Scientist: The target is a DUF600 domain-containing protein from Pseudomonadota. Its site is crowded with aspartates, with an exposed strand edge and a few hydrophobic side chains among them. How does an 89-residue minibinder cover that surface when burying charge is so costly?

The target is: MTPEIEALYPEIGQELLNALPSDFRQAWATAELLDDVSGTEVFYQTQQNEYFHIYDGLDDLDDLIFNLREQFKSLKQDVWSTITVWLNEEGRFSIDFGYEDVSDLGTAGARRKDWIKKNIGEHAKINYE

The starting binder is: MSLEELKKLLKRLKKNSDLAERLLKAIEDAEKKGLSIKIRPILTSADGSASGKFEIRQSDPDDGPSVWRIRLKNQDKKNIKEILEFLSQ

This is the structural model for those sequences.
């Protein structure tokens, strides 16, 4: 891991935190990336165990995630296509990478449903705006 | 200007433009799924000029929106003006 990559992790965590309401319990940033395409979105859980979706206002977070992937490419490591950043109210966070084929933008909705089932839970009801 | 007119423009440009090819594919994928799609340039805050990125926003009546950003390559610079003029109508 290089200094450039190490510096990006806390920046990504801070940008995710900046997107959240003060009463969040936990949150996820998830993104799908191709060499010239990125799609970043956020889900968060409130203290009342309600789940919400954020899709706007994420340009800075998306840029950080895209730059992180560019750093992996410059090191000639296996280049991930998905990332999940988890963050909780206590300030703990984790990053998880995936390698699935995300090139079909038209099936993104189906991949989102699978992602929700795996990461949040199959019975989670997401309040979309 | 209709979505069909945009598709005609993109089909003409795609032989020489990765951007045109990606936008066309995004439109066709959305149509195949019955989703609505909007495409717009992303402008820099410094001078309001194009940032070299396009936003694709796709809505599903059953789910929330999906938002992607496409970053331009140098070979797309020639075609950017024509696409931007179309999208600003």
């Amino acid at each position: 891991m290089t200094p450039e990559i190490e510096a990006l992790y806390p920046e990504i965590g801070q940008e995710l935190l900046n997107a959240l309401p003060s009463d969040f319990r936990q949150a996820w940033a998830t993104a799908e990336l191709l060499d010239d395409v990125s799609g970043t979105e956020v889900f968060y859980q409130t203290q009342q165990n309600e789940y919400f979706h954020i899709y706007d206002g994420l340009d800075d977070l998306d840029d950080l995630i895209f730059n992180l992937r560019e750093q992996f490419k410059s090191l000639k490591q296996d280049v991930w296509s998905t990332i999940t950043v988890w963050l909780n109210e206590e300030g703990r966070f984790s990053i998880d990478f995936g390698y699935e084929d995300v090139s079909d933008l038209g099936t993104a909705g189906a991949r989102r449903k699978d992602w929700i089932k795996k990461n949040i839970g199959e019975h989670a009801k997401i309040n979309y705006e | 200007m209709s979505l069909e007119e945009l598709k005609k423009l993109l089909k003409r440009l795609k032989k020489n433009s990765d951007l045109a090819e990606r936008l066309l594919k995004a439109i066709e994928d959305a149509e195949k799924k019955g989703l609505s799609i909007k495409i717009r340039p992303i402008l820099t805050s410094a001078d309001g000029s194009a940032s070299g990125k396009f936003e694709i926003r796709q809505s599903d009546p059953d789910d929330g929106p999906s938002v992607w950003r496409i970053r331009l390559k140098n070979q797309d610079k020639k075609n950017i003006k024509e696409i931007l003029e179309f999208l600003s109508q």

Colleague: Every structure here, and every effect on binding, comes from a computer model rather than a measurement. All mutations are in the binder, and each mutant is compared with the baseline, the best design so far.

Scientist: In the binder's third strand, V67 rests on target Y55. R71 pairs its backbone with target D36, hydrogen-bonds to S38, forms salt bridges with D62 and D63, and lies against F66. Any binding penalty from V67->W/R71->L?

Colleague: Yes, a large predicted penalty, and the model cannot place the binder with confidence. Leucine cannot form those salt bridges and tryptophan may be too bulky, but their effects can't be separated.

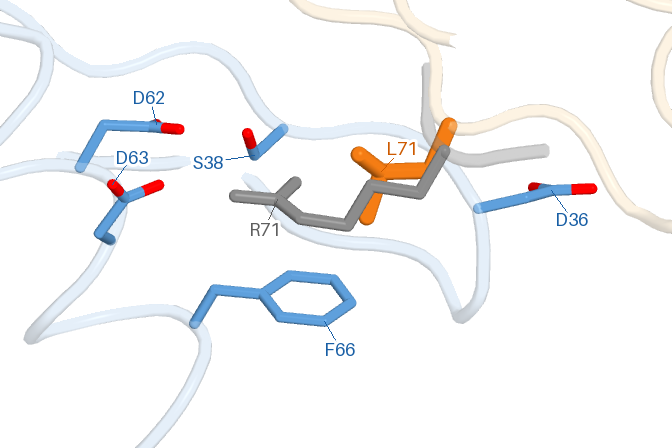
R71->L, with the old side chain gray, the new one orange, and target D36, S38, D62, D63 and F66 blue. Dashes in these pictures mark polar contacts in a single prediction; the text follows the consensus of the predictions, so the two can differ.

Scientist: A26, in the second helix, only grazes target L105. Which direction does affinity move with A26->L?

Colleague: Sharply upward in the prediction, so this becomes the baseline. Leucine packs against target L105, probably burying hydrophobic surface that alanine is too short to cover. Binder K73 also gains a salt bridge with target D35.

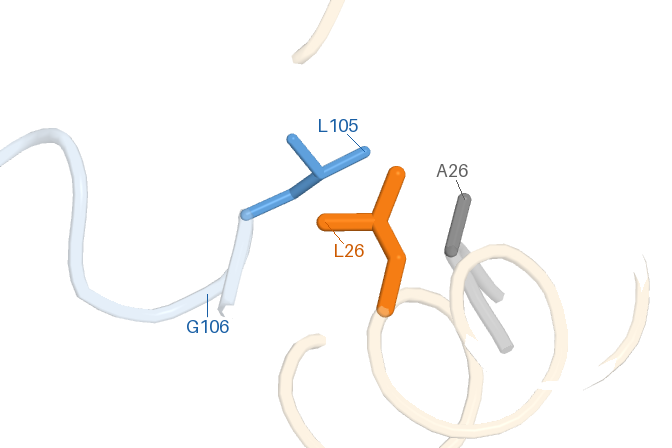
A26->L beside target L105 and G106.

Scientist: R22, on that helix, touches target L34 and forms a salt bridge with D36. Loop residue L72 has no lasting contact. If R22->H/L72->A were made, would binding suffer?

Colleague: Yes, predicted binding suffers. Histidine lies against target V37, and the bridges from binder positions 22 and 73 both disappear. A shorter, mostly neutral side chain plausibly suits this acidic loop less, though L72->A may contribute.

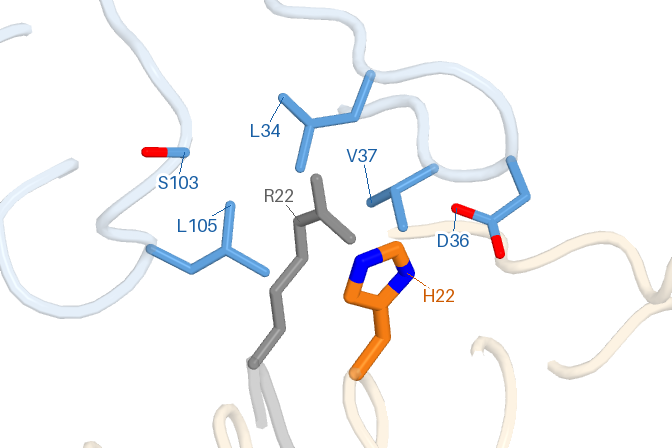
R22->H near target L34, D36, V37 and L105.

Scientist: Should I expect R22->N/I70->V to leave binding intact, or change it? Besides that arginine, it replaces I70, which brushes target D36 and V37 from the third strand.

Colleague: Change it for the worse, the model says. Valine keeps the faint contacts, while asparagine only skims target L34, S103 and L105. The missing salt bridge is the likelier cause, though neither mutation appears alone.

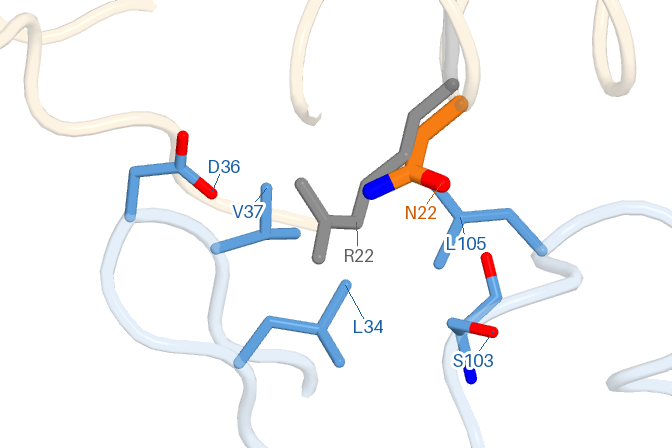
R22->N near target L34, D36, S103 and L105.

Scientist: Binder D63, in a loop, lightly touches target G109, R112, K113 and Y128, while R71 bridges target D62 and D63. Any penalty from D63->S/R71->Y?

Colleague: Yes, a computed penalty. Serine meets target G109 and makes a backbone hydrogen bond with R112. Tyrosine keeps the strand pairing and F66 contact, but offers the two aspartates only hydrogen bonds and loses the one to S38. The absent positive charge may matter, although serine could share the blame.

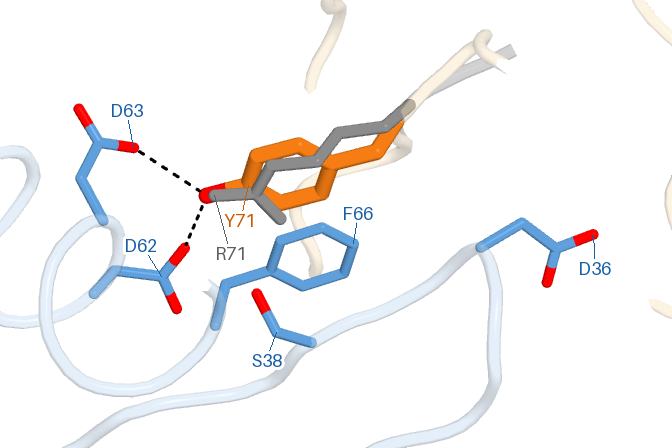
R71->Y among target D36, S38, D62, D63 and F66.

Scientist: W68, in the third strand, lies against target V37 and L105. Which way does affinity go with W68->I?

Colleague: Downward, by prediction. Isoleucine touches target V37 and G39 but no longer L105. The broad indole ring probably fills the space between the target's strand and loop better.

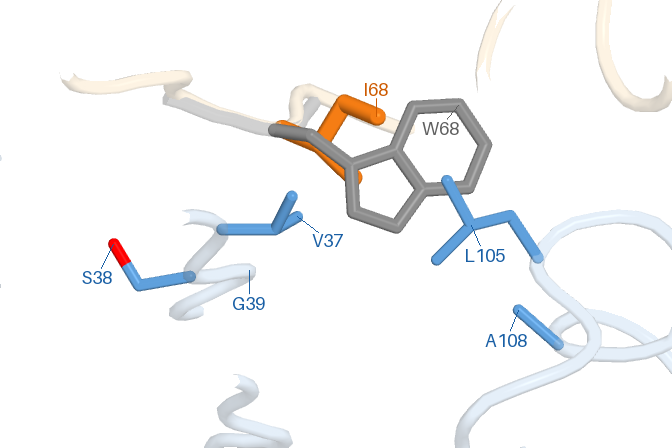
W68->I with target V37, G39 and L105.

Scientist: Next door, R69 pairs its backbone with target S38 and forms salt bridges with D59 and D62. Would binding suffer with R69->K?

Colleague: No, modelled binding holds steady, and the baseline keeps arginine. Lysine preserves the pairing and both bridges, adding one to target D63. Either positive side chain appears to serve.

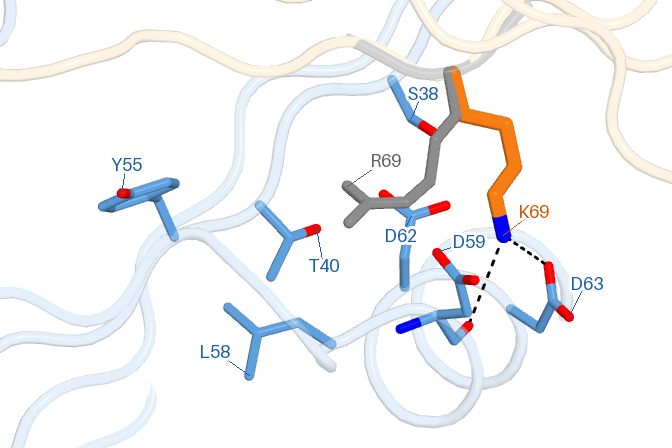
R69->K with target S38, D59, D62 and D63.

Scientist: L19, in the second helix, leans on target D36. Does L19->G leave binding intact?

Colleague: It changes it for the worse in the model. Glycine makes a backbone hydrogen bond with target D36, but the side-chain packing goes, as does binder K73's bridge to target D35. Glycine may also loosen the helix.

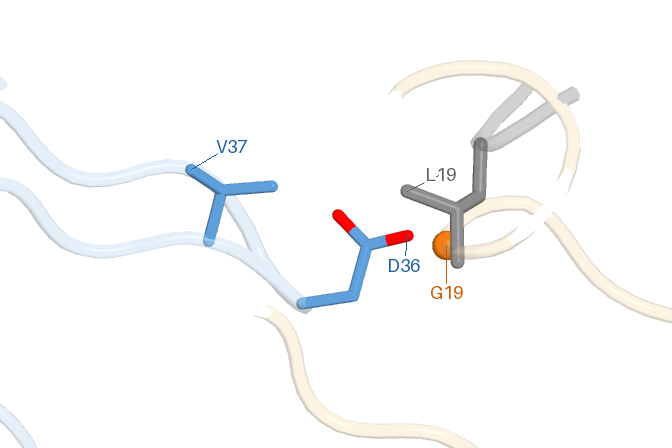
L19->G beside target D36 and V37.

Scientist: Back in the loop, binder D63 has only glancing contacts, while P65 rests on target Y55 and makes a backbone hydrogen bond with R112. Any penalty from D63->E/P65->N?

Colleague: None predicted, and no bonus either, so neither is kept. Glutamate forms a salt bridge with target K113, and asparagine retains proline's contacts while hydrogen-bonding to Y55. Binder W68 slips off target L105, which might offset those gains.

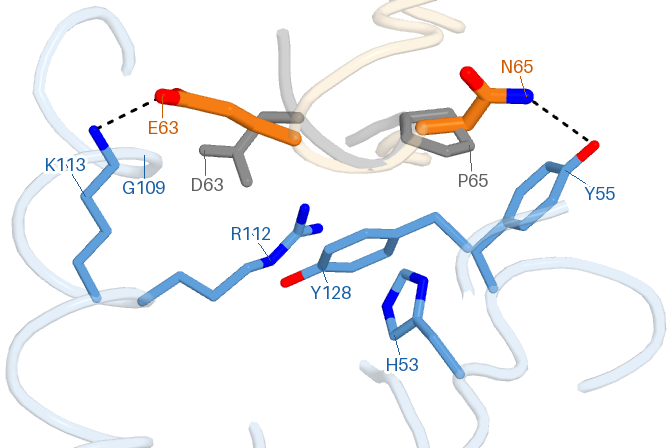
D63->E/P65->N with target Y55, R112 and K113.

Scientist: Where does affinity move with L19->S, replacing the leucine that lies on target D36?

Colleague: Computed affinity goes down. Serine still touches target D36, yet binder K73 again loses D35. Mere contact seems insufficient; leucine's shape may help seat this loop of the target.

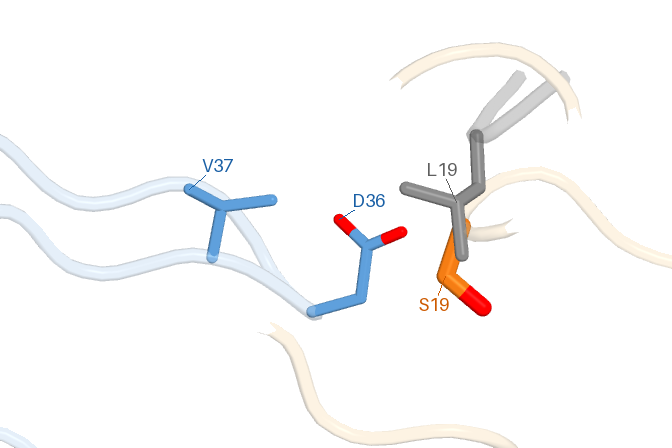
L19->S beside target D36 and V37.

Scientist: R57, in the second strand, lies on target Y55 and forms a salt bridge with D56. If R57->Q were made, would binding suffer?

Colleague: No, it is expected to hold steady, and the baseline stands. Glutamine hardly reaches target Y55, but binder R40 picks up the bridge to D56, which may compensate.

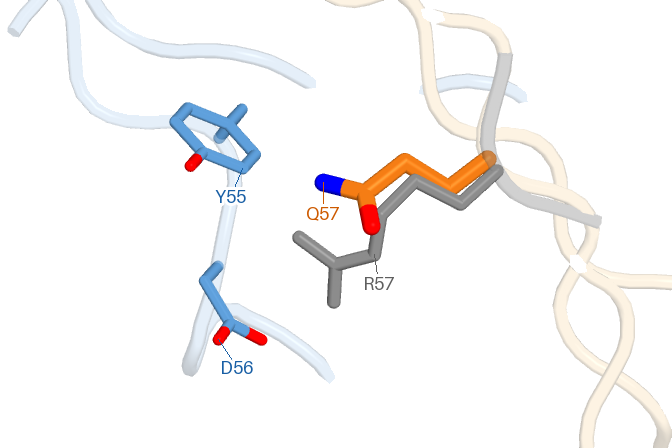
R57->Q near target Y55 and D56.

Scientist: And L19->Y, putting a ring where leucine meets target D36? Is binding intact or changed?

Colleague: Changed, and predicted to be much worse. Tyrosine scarcely touches target D36, and binder K73 loses its bridge once more. With smaller and larger residues both faring poorly, the position seems to need leucine's particular fit.

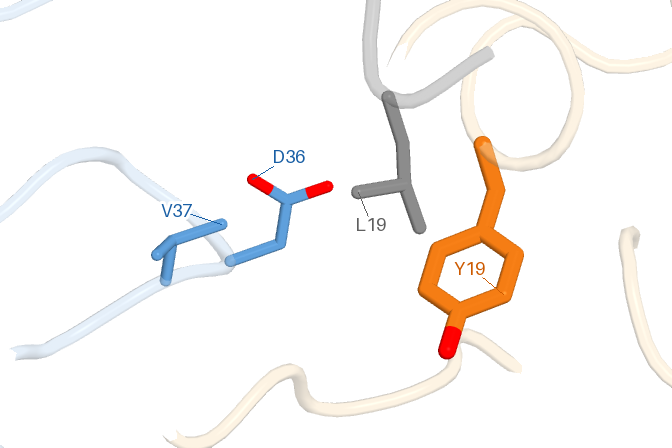
L19->Y beside target D36 and V37.

Scientist: D29, further along the second helix, sits close to target D104. Any penalty from D29->A?

Colleague: None; it's a predicted bonus, and joins L26 in the baseline. Alanine settles against target G106, and binder R22 now also packs on target D36 and L105. Removing the repulsion between aspartates probably lets the helix sit more snugly.

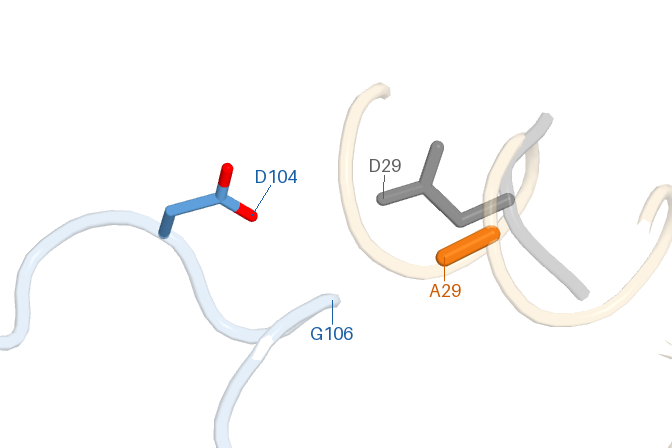
D29->A with target D104 and G106.

Scientist: So R22 now contacts target L34, D36 and L105, keeping its salt bridge. Loop residue G64 makes a backbone hydrogen bond with target R112. Which direction does affinity take with R22->H/G64->D?

Colleague: Steeply downward in the model. Aspartate keeps that bond and adds contacts with target H53, Y55 and Y128, but histidine touches only V37. Binder L19, K25 and A29 all lose their packing, suggesting a displaced helix. Either mutation could be responsible.

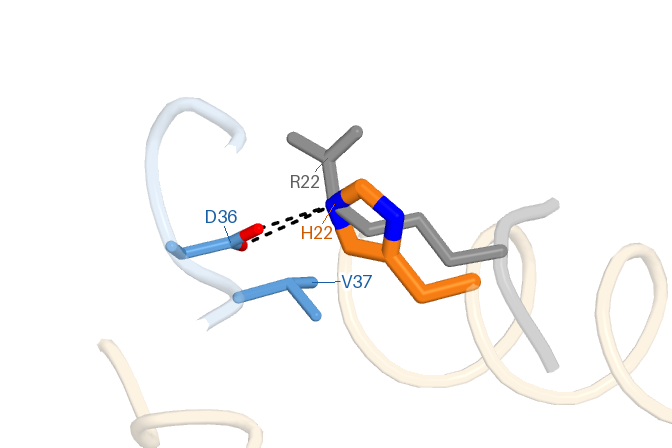
R22->H near target D36 and V37, with the old binder laid onto the new pose.

Scientist: E55, in the second strand, is near the like charges of target D56 and D59. Would binding suffer with E55->A?

Colleague: No, the prediction holds steady, so glutamate stays. Alanine makes no lasting contact. Perhaps this repulsion is weak, and unlike at position 29, no packing replaces it.

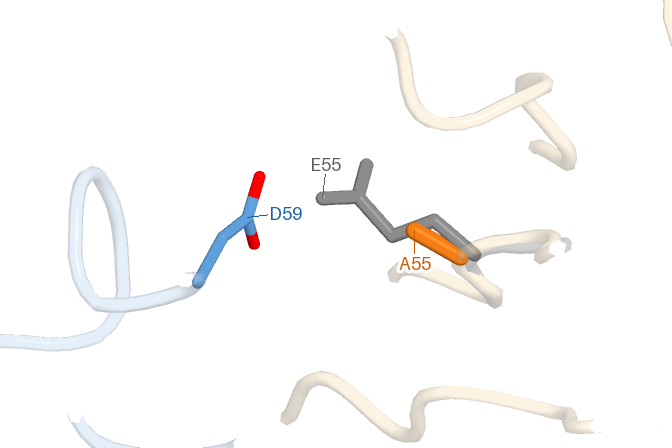
E55->A near target D59.

Scientist: V67 rests on target Y55, and R69 pairs with target S38 while bridging D59 and D62. Should I expect V67->K/R69->K to change binding?

Colleague: Yes, for the better as modelled, and both enter the baseline. K67 stays on target Y55 and adds salt bridges to D56 and D59. K69 keeps the strand pairing and bridges target D63, which binder K53 releases. Since R69->K alone is neutral on an earlier baseline, K67 is the likelier source, offering a hydrocarbon stem to the ring and a charged tip to the acids.

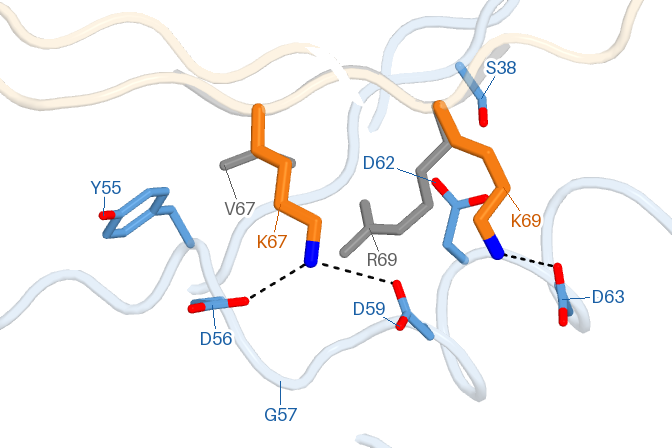
V67->K/R69->K with target S38, Y55, D56, D59 and D63.

Scientist: R22 still bridges target D36 and touches L34 and L105, whereas K77, in the third helix, has no regular contact. Any penalty from R22->H/K77->I?

Colleague: Yes, a heavy one is predicted. Histidine hydrogen-bonds to target D36 and touches V37 and L105, but forms no salt bridge. Binder L19, K25 and W68 each lose a contact. The helix may be seated less well, though K77->I could matter indirectly.

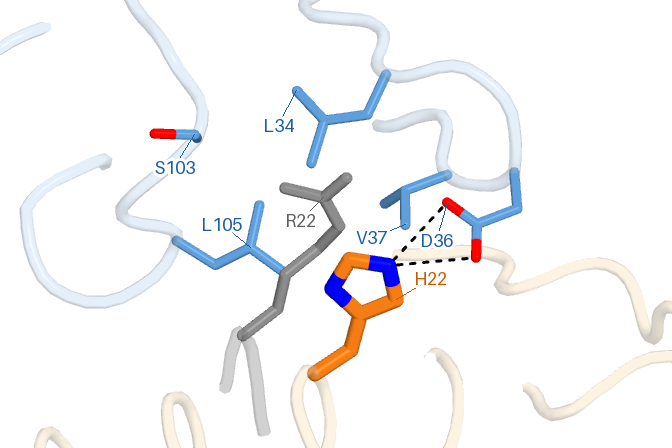
R22->H among target L34, D36, V37 and L105.

Scientist: What about R22->H/S49->K, replacing that bridging arginine and a loop serine with no steady contact? Which way does affinity move?

Colleague: Downward, according to the model. K49 finds no partner, histidine again trades the bridge to target D36 for a hydrogen bond, and binder W68 loses target L105. Every mutant lacking R22 falls behind, which implicates the arginine, although each carries a second mutation.

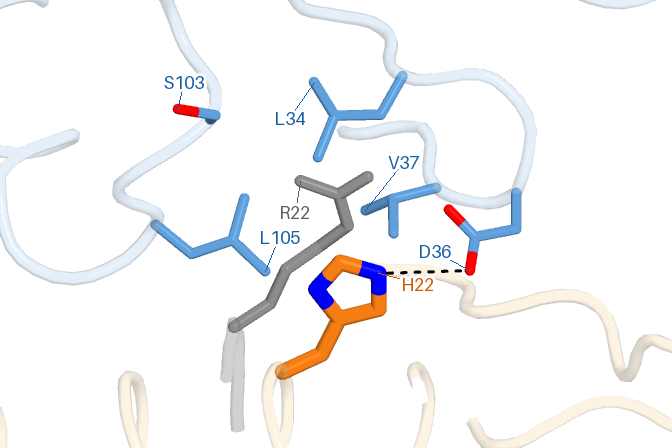
R22->H with target L34, D36, V37 and L105.

Scientist: Loop residue A50 has no persistent contact either. If A50->F were made, would binding suffer?

Colleague: No, predicted binding holds steady, and alanine remains. Phenylalanine makes no stable contact, so presumably has no target surface to bury. Binder K67 comes off target Y55 without evident cost.

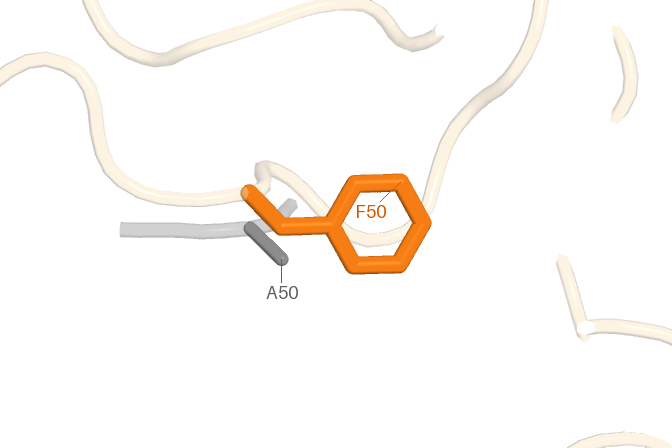
A50->F, with no target residue close enough to draw.

Scientist: Which design comes out best overall?

Colleague: The one carrying A26->L/D29->A/V67->K/R69->K. Its interface is modelled confidently, and its predicted binding is far better than the starting design's.

Its sequence is: MSLEELKKLLKRLKKNSDLAERLLKLIEAAEKKGLSIKIRPILTSADGSASGKFEIRQSDPDDGPSKWKIRLKNQDKKNIKEILEFLSQ

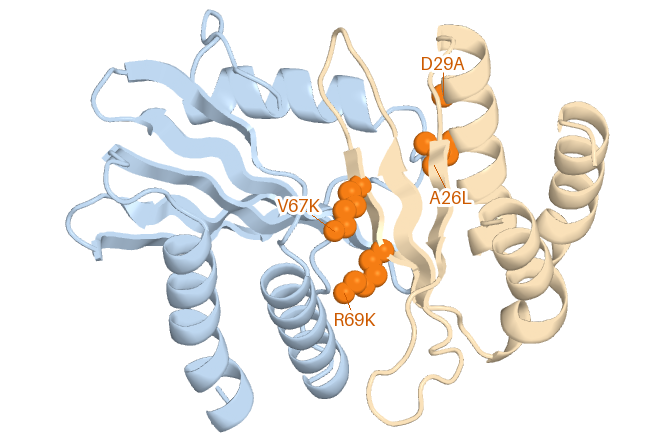
The whole final complex, with the target pale blue, the binder pale orange, and side chains that differ from the start as orange spheres.

Scientist: So what does this target want from a binder?

Colleague: The predictions favor fitted hydrophobic packing alongside well-placed positive charge. On the binder's second helix, that means leucine at 26 against target L105, a small neutral residue at 29 beside target G106, and leucine at 19 with, probably, arginine at 22 around target D36.

The binder's third strand pairs its backbone with target D36 and S38. There the predictions favor tryptophan at 68 over target V37 and L105, and positive side chains facing the aspartates: lysine at 67, lysine or arginine at 69, and apparently arginine at 71. The preceding loop hydrogen-bonds to target R112, largely through its backbone, and tolerates some substitution.

They argue against an acid beside target D104, shrinking or enlarging binder L19, trimming W68, and giving up the charge at 22 or 71. Removing a like charge with no new packing, or adding a hydrophobic group out of the target's reach, brings no predicted gain.